Designing a small binder for SdhE

How can a small helical protein grip a surface that is both charged and greasy? The site on the target, the FAD assembly factor SdhE from Gammaproteobacteria, mixes arginine and lysine with a tryptophan, methionines and a leucine. A binder has to cover the nonpolar parts without cutting the charges off from water or other partners. All the structures and binding effects here are predictions, and none has been measured.

Target sequence: MNSLDPTALRRIKWRCRRGMLELDMMLQSFFEQRFENLDCQQQQMFTRLLDYPDQSLLEWLSGAPIDADKDVRDIVEQLRHFSSAGA

Starting binder, 93 residues: SLSKATIRQARIIIRKIIRLANRSPSSDEEVQFFKSFLETIEEILTELANNDEDDDELVSILRNNIKNALRIAKRVKASRRIIRLLRKLRRLV

Predicted starting complex, target first:
């Protein structure tokens, strides 16, 4: 169940825009290249991740210990791997 | 929620900001980031203009994006006119 309607996809895209260059590039690139290939659970976890404060996202994506449940940790680790594999 | 007249006025303002920002080409990464952020705001306003019903979530997303755009504008030292129009946009919505 990976199909979202276009309106839902646009809202997620816009929620990736946080106003910080590096954070936005990371979230936006991941959304554009990987999001639609994620399964339903992973898509929900990415969407939940966007509800966290910018500071939490910055710290976690920079390598800080992830103070969150396993599902959030798993999606943050996917983002970290996506970013380390290059642009 | 925003009225259709307010959304139309906001779209006029953001398009003016975009035109002003594009007057001076720049390869500066932060300036390009600012310009792309303005385009995001215009996209959100277009979605609101196409909706016939209230959409409080989308309005909240819009307001956050305008707040962030103003922060970026100050960081890249955008012109006084651009900053004034962004403040007008923030107050309008």
């Amino acid at each position: 169940m990976n199909s979202l309607d276009p309106t839902a996809l646009r809202r997620i895209k816009w929620r990736c825009r946080r106003g910080m260059l590096e954070l936005d590039m990371m979230l936006q690139s991941f959304f554009e290249q990987r999001f639609e290939n994620l399964d339903c659970q992973q898509q929900q976890m990415f969407t939940r991740l966007l509800d966290y404060p910018d500071q939490s996202l910055l710290e976690w994506l920079s390598g800080a210990p992830i103070d969150a449940d396993k599902d959030v940790r798993d999606i943050v680790e996917q983002l970290r791997h996506f970013s380390s594999a290059g642009a | 929620s925003l009225s259709k007249a307010t959304i139309r006025q906001a779209r006029i303002i953001i398009r003016k900001i975009i035109r002003l920002a594009n007057r001076s080409p720049s390869s500066d990464e932060e300036v390009q980031f600012f310009k792309s952020f303005l385009e995001t705001i215009e996209e959100i306003l277009t979605e609101l203009a196409n909706n016939d019903e209230d959409d409080d979530e989308l309005v909240s997303i819009l307001r956050n994006n305008i707040k962030n755009a103003l922060r970026i504008a100050k960081r890249v030292k955008a012109s006084r006119r651009i900053i004034r129009l962004l403040r007008k946009l923030r107050r309008l919505v």

The binder's second and third helices face a target helix carrying R10, R11, K13, W14 and R15, the loop from R17 to M20, and the next helix, which begins at L21. Each trial makes one substitution in the working design, the best binder so far, and is judged against it.

What happens with N to S at position 51, where the binder's asparagine only grazes target R11? The ranking is essentially unchanged. Serine makes no lasting contact with the target, and the original touch was probably too faint to matter.

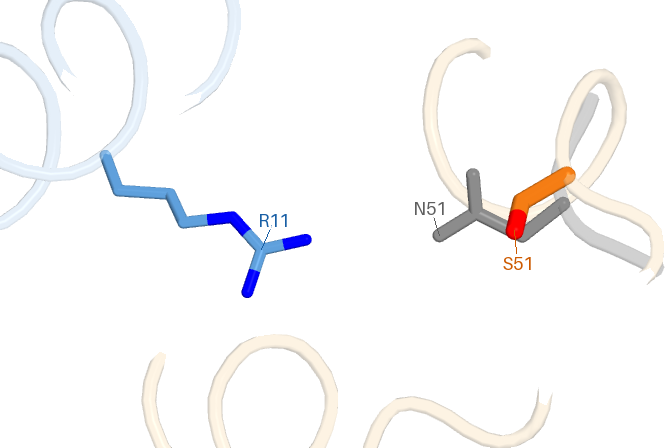
N to S at position 51 near target R11, with the old side chain in gray, the new one in orange and target residues in blue. The close-ups each come from a single predicted structure, whose polar contacts are dashed; the text counts only contacts that most of the models share.

How does E to D at position 43 fare? The glutamate forms a salt bridge with target K13, and both hydrogen-bonds to and rests against target W14. The substitution is predicted to be neutral. The shorter aspartate keeps only the packing against W14, so those polar links seem dispensable, at least while the negative charge remains.

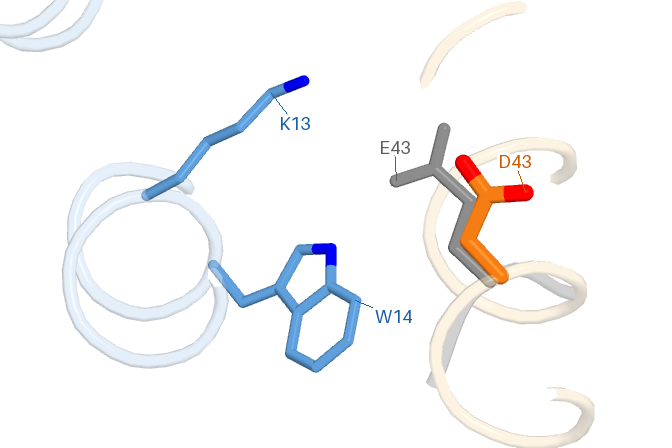
E to D at position 43, with target K13 and W14.

What comes of T to W at position 40, where threonine lies against target W14 and R17 and hydrogen-bonds to R17? The modelled interaction gets much weaker. Tryptophan touches target R17 and Q28 but gives up W14 and the hydrogen bond, while binder R71 gains a bond to the backbone of target G19. The large ring probably cannot fit where threonine sits.

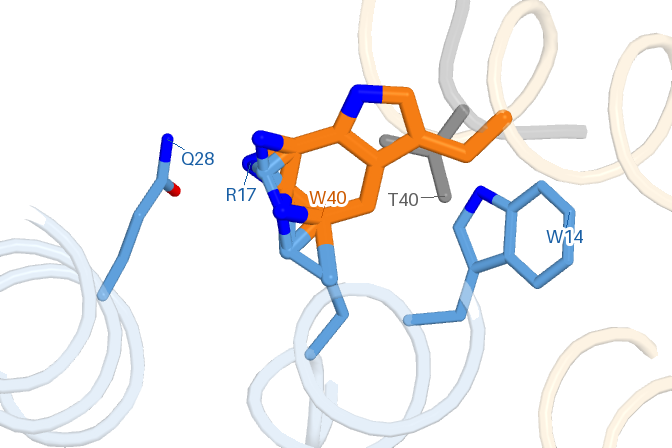
T to W at position 40, with target W14, R17 and Q28.

What does Y bring in place of the acid, with E to Y at position 43, the partner of target K13 and W14? This design ranks lower. Tyrosine lies against target R10 and W14, and binder N68 picks up contact with target R18. Aspartate loses the same polar links without penalty, so the likelier cause is the added bulk or the missing negative charge beside a basic surface.

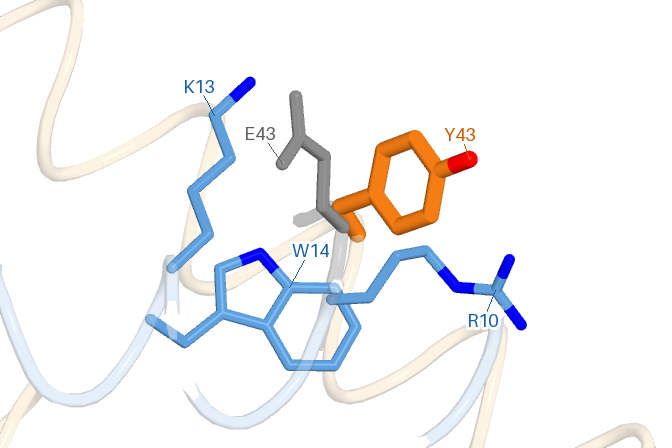
E to Y at position 43, with target R10, K13 and W14.

What is the effect of F to A at position 33, whose ring covers target G19, M20, L21 and D24? It is predicted to be strongly deleterious. Alanine has no stable contact with the target, and the salt bridge from binder E43 to target K13 also disappears. A methyl group presumably leaves bare a patch that needs a larger side chain.

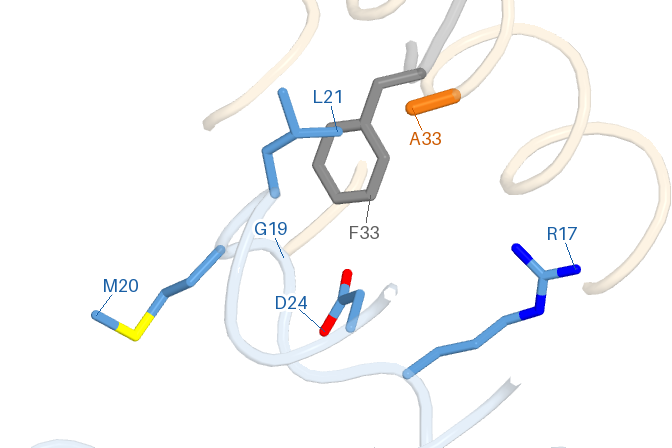
F to A at position 33, with target R17, G19, M20, L21 and D24.

How does the interface respond to N to E at position 68? The asparagine hydrogen-bonds to the backbone of target R18 and sits against G19. The design ranks worse. Glutamate only skims those residues, and binder T40 loses its hydrogen bond to target R17. An amide can donate a hydrogen bond to a backbone carbonyl and a carboxylate cannot, which may explain why nearby arginines are not enough to favor an acid.

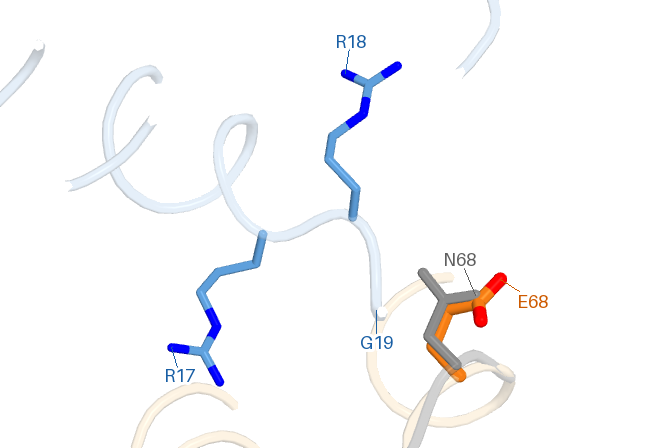
N to E at position 68, with target R17, R18 and G19.

What about I to Q at position 72, where isoleucine rests on target G19? The modelled interaction weakens. Glutamine hardly reaches G19. Glycine leaves the backbone exposed to close approach, and a compact nonpolar side chain probably covers it better than a flexible polar one.

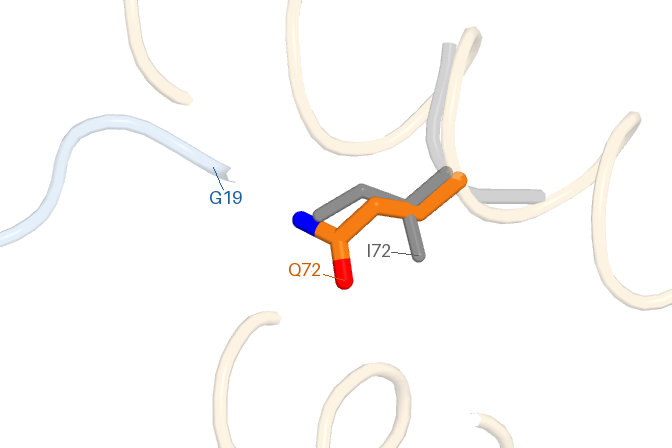
I to Q at position 72, with target G19.

What follows from E to K at position 47, where glutamate pairs with target R10 and touches W14? The variant ranks lower. Lysine still touches W14, but the salt bridge is gone, as is the one between binder E43 and target K13. A positive charge facing this basic helix is likely to be repelled.

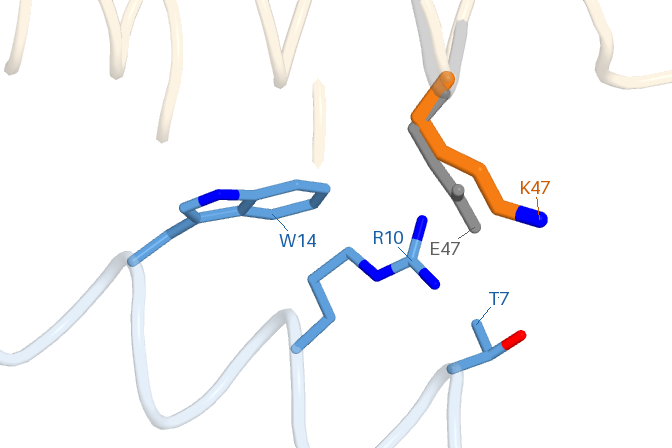
E to K at position 47, with target T7, R10 and W14.

Does K to R at position 67 make a difference, given that the binder's lysine has no persistent contact with the target? The ranking holds about level. Arginine makes no such contact either, and it preserves the charge.

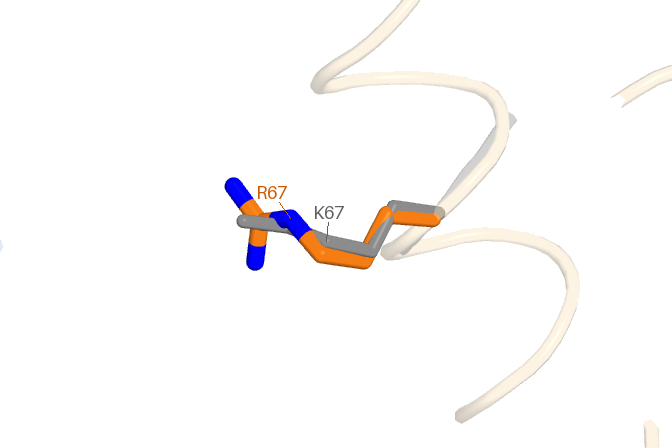
K to R at position 67, with no target residue close enough to be drawn.

Where does R to E at position 71 lead, when the arginine hydrogen-bonds to the backbone of target R18? The substitution is predicted to be neutral. Glutamate makes no lasting contact, so that bond appears to be worth little. Removing a positive charge near the target's arginines might also offset its loss.

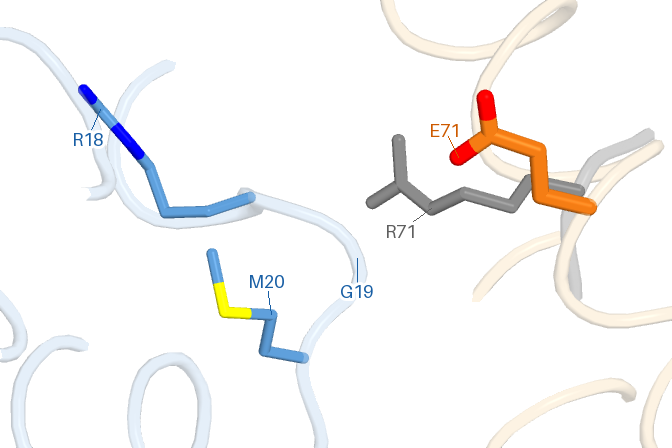
R to E at position 71, with target R18, G19 and M20.

How does L to Y at position 58 turn out, with the leucine nestled against target W14? It ranks worse. Tyrosine reaches target T7 and R11 as well as W14, and binder I61 gains contact with W14. The wider contact does not explain the result, though the larger, more polar ring may fit less comfortably than leucine.

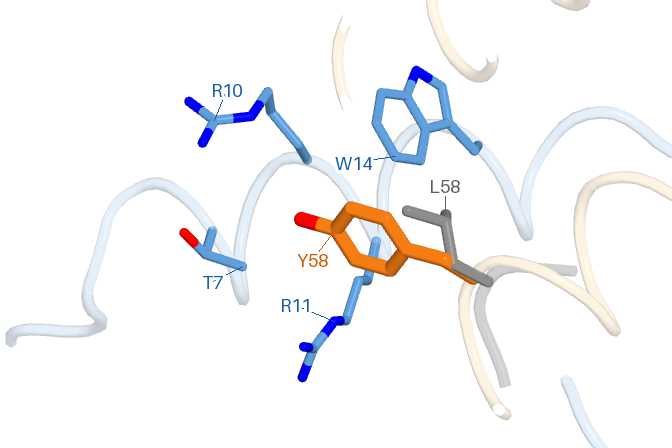
L to Y at position 58, with target T7, R10, R11 and W14.

What happens with D to H at position 55, a binder loop residue that forms a salt bridge with target R11? The predicted interaction gets weaker. Histidine does not hold on to the target. Binder D54 takes over the pairing with R11, and binder L58 also meets that arginine, but these contacts apparently do not make up for the lost acid.

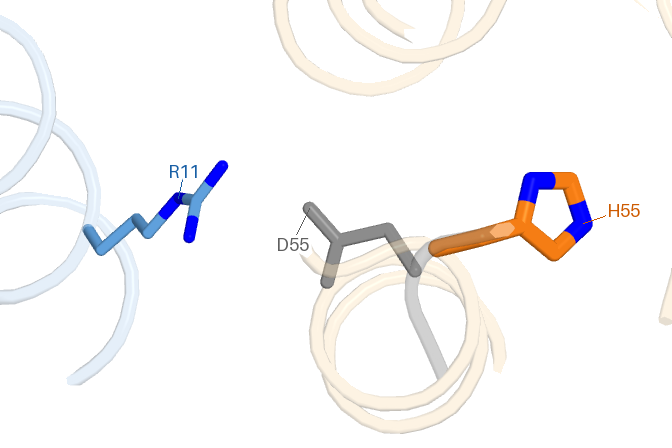
D to H at position 55, with target R11.

What is the effect of F to S at position 37, where the ring lies against target R17 and G19? The design ranks higher and becomes the working design. Serine only brushes R17, binder N68 gains contact with target R18, and binder E43 loses its salt bridge to target K13. The contacts give no clear explanation, but removing the ring may let the target loop settle more easily against the binder.

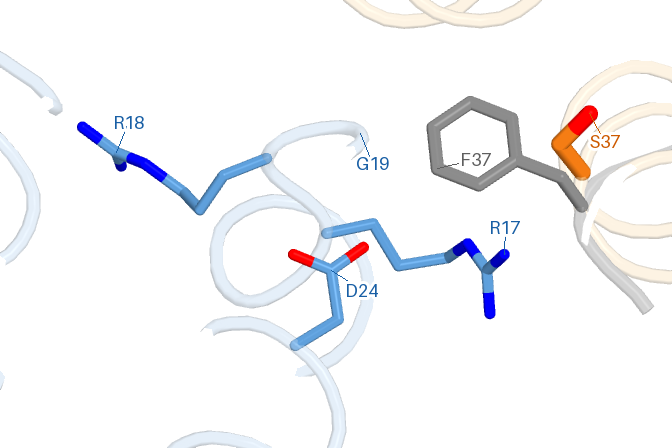
F to S at position 37, with target R17, R18, G19 and D24.

With S37 in place, how does I to K at position 61 fare? The isoleucine now touches target R11, W14 and R15. The substitution is predicted to be deleterious. Lysine keeps W14 and R15 but loses R11. Polar links form elsewhere, including binder E43 to target K13 and binder E47 to target R11, while binder E57, T40 and N68 lose contacts with target R11, W14 and R18, respectively. A positive charge between arginines is probably a poor replacement for snug nonpolar packing.

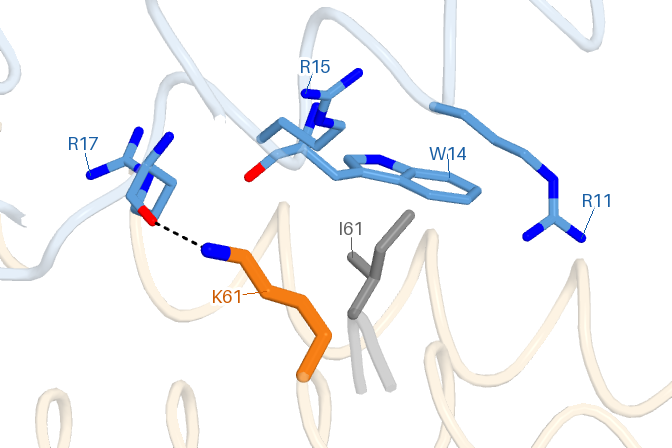
I to K at position 61, with target R11, W14, R15 and R17.

And I to V at position 61, in that same spot against target R11, W14 and R15? The variant ranks lower. Valine barely reaches W14 and R15, and binder N68 loses contact with target R18. Taken with the lysine result, this suggests that the position needs isoleucine's reach as well as its nonpolar character.

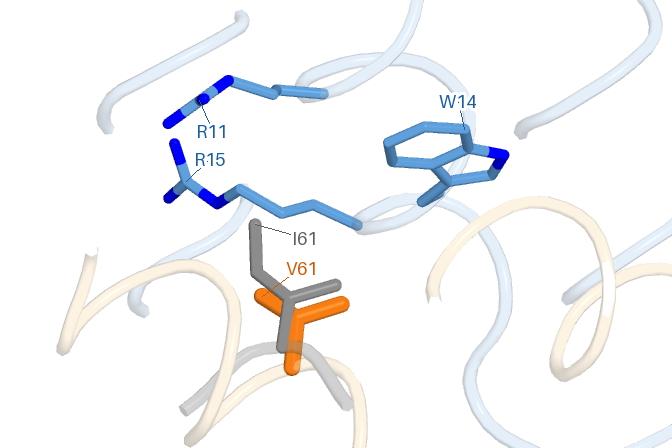
I to V at position 61, with target R11, W14 and R15.

What does F to H at position 33 do to the ring's contact with target G19, M20, L21 and D24? The modelled interaction stays about as strong, and the working design keeps phenylalanine. Histidine still covers M20, L21 and D24, and hydrogen-bonds to D24, while its backbone bonds to target R17. Set beside alanine, this suggests that a ring filling the space matters more than a purely nonpolar surface.

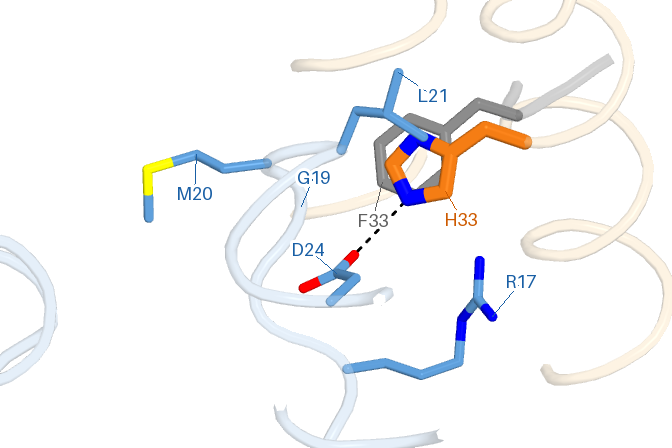
F to H at position 33, with target R17, G19, M20, L21 and D24.

What comes of T to D at position 40, where threonine touches target W14 and hydrogen-bonds to and leans on target R17? The modelled interaction gets stronger, and the substitution joins S37 in the working design. Aspartate forms salt bridges with target K13 and R17 while staying against W14. Nearby, binder F33 shifts from target G19 and M20 toward R17, binder E29 moves from target L21 to M25, and binder E30 meets L21. Unlike tryptophan, a short acid seems to match both the space and the surrounding charge.

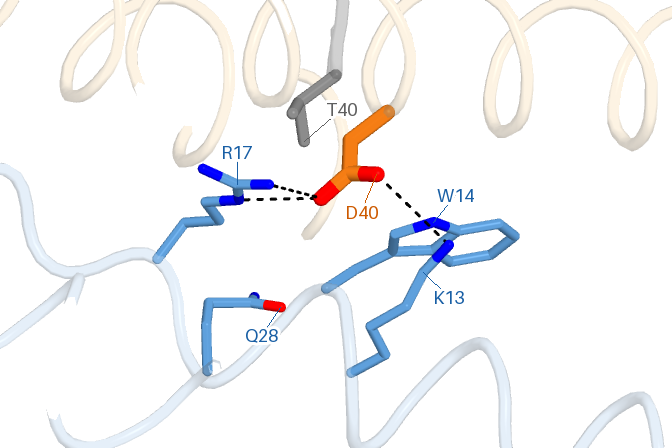
T to D at position 40, with target K13, W14, R17 and Q28.

How does I to V at position 72 compare, now that the isoleucine touches target G19, M20 and L21? It ranks about the same, so isoleucine stays. Valine retains only G19, and the backbone of binder F33 gains a hydrogen bond to target R17. Given the glutamine result, nonpolar cover of G19 looks like the main job here.

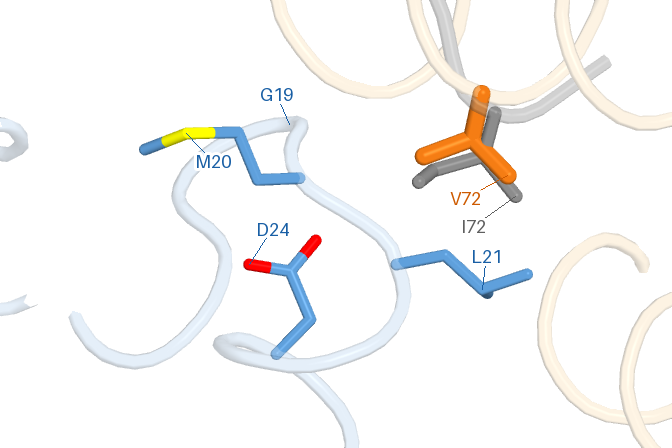
I to V at position 72, with target G19, M20, L21 and D24.

Does I to V at position 82 matter, in the binder's fourth helix and without stable contact with the target? It is predicted to be neutral. Valine also stays clear of the target, and the binder seems to tolerate this small trim.

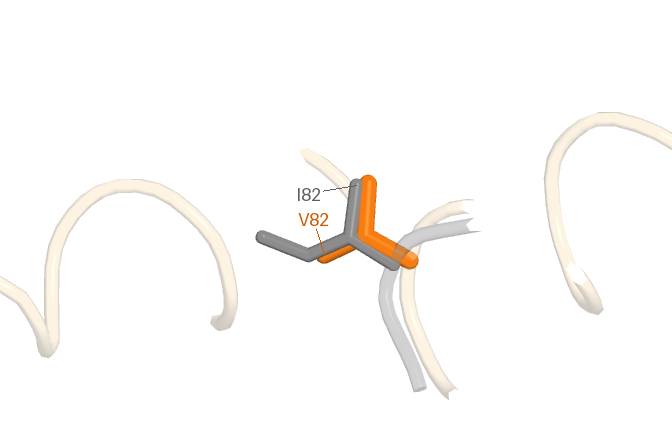
I to V at position 82, with no target residue close enough to be drawn.

The best design overall carries F to S at position 37 and T to D at position 40. It ranks higher than the starting binder, and its interface is predicted with confidence.

Final binder: SLSKATIRQARIIIRKIIRLANRSPSSDEEVQFFKSSLEDIEEILTELANNDEDDDELVSILRNNIKNALRIAKRVKASRRIIRLLRKLRRLV

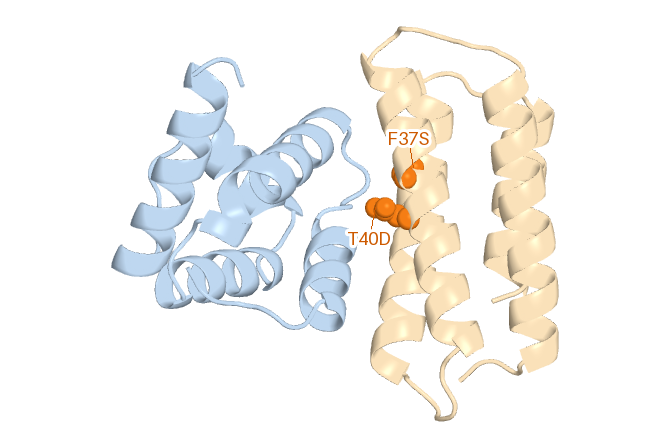
The final complex, with the target in pale blue, the binder in pale orange and the side chains that differ from the start as orange spheres.

So what does this target want from a binder? The predictions favor acids facing its basic helix, with binder D40 between target K13 and R17, E47 beside R10 and R11, and D55 at R11. Either acid serves at binder position 43. Around target W14, they favor the aliphatic side chains of binder L58 and I61, with I44 also in contact but untested.

Along the target loop and the following helix, the predictions favor a ring at binder position 33, either phenylalanine or histidine, and a small serine at 37. They also favor asparagine at 68 to bond with the loop's backbone, and isoleucine or valine at 72 to cover target G19. Binder positions 51, 67, 71 and 82 tolerate the substitutions tried.

The models argue against large rings at binder positions 37, 40, 43 and 58, lysine at 47 or 61, and smaller side chains such as alanine at 33 or valine at 61. They also disfavor histidine at 55, glutamine at 72, and glutamate at 68, where the partner is the target's backbone and not its charge.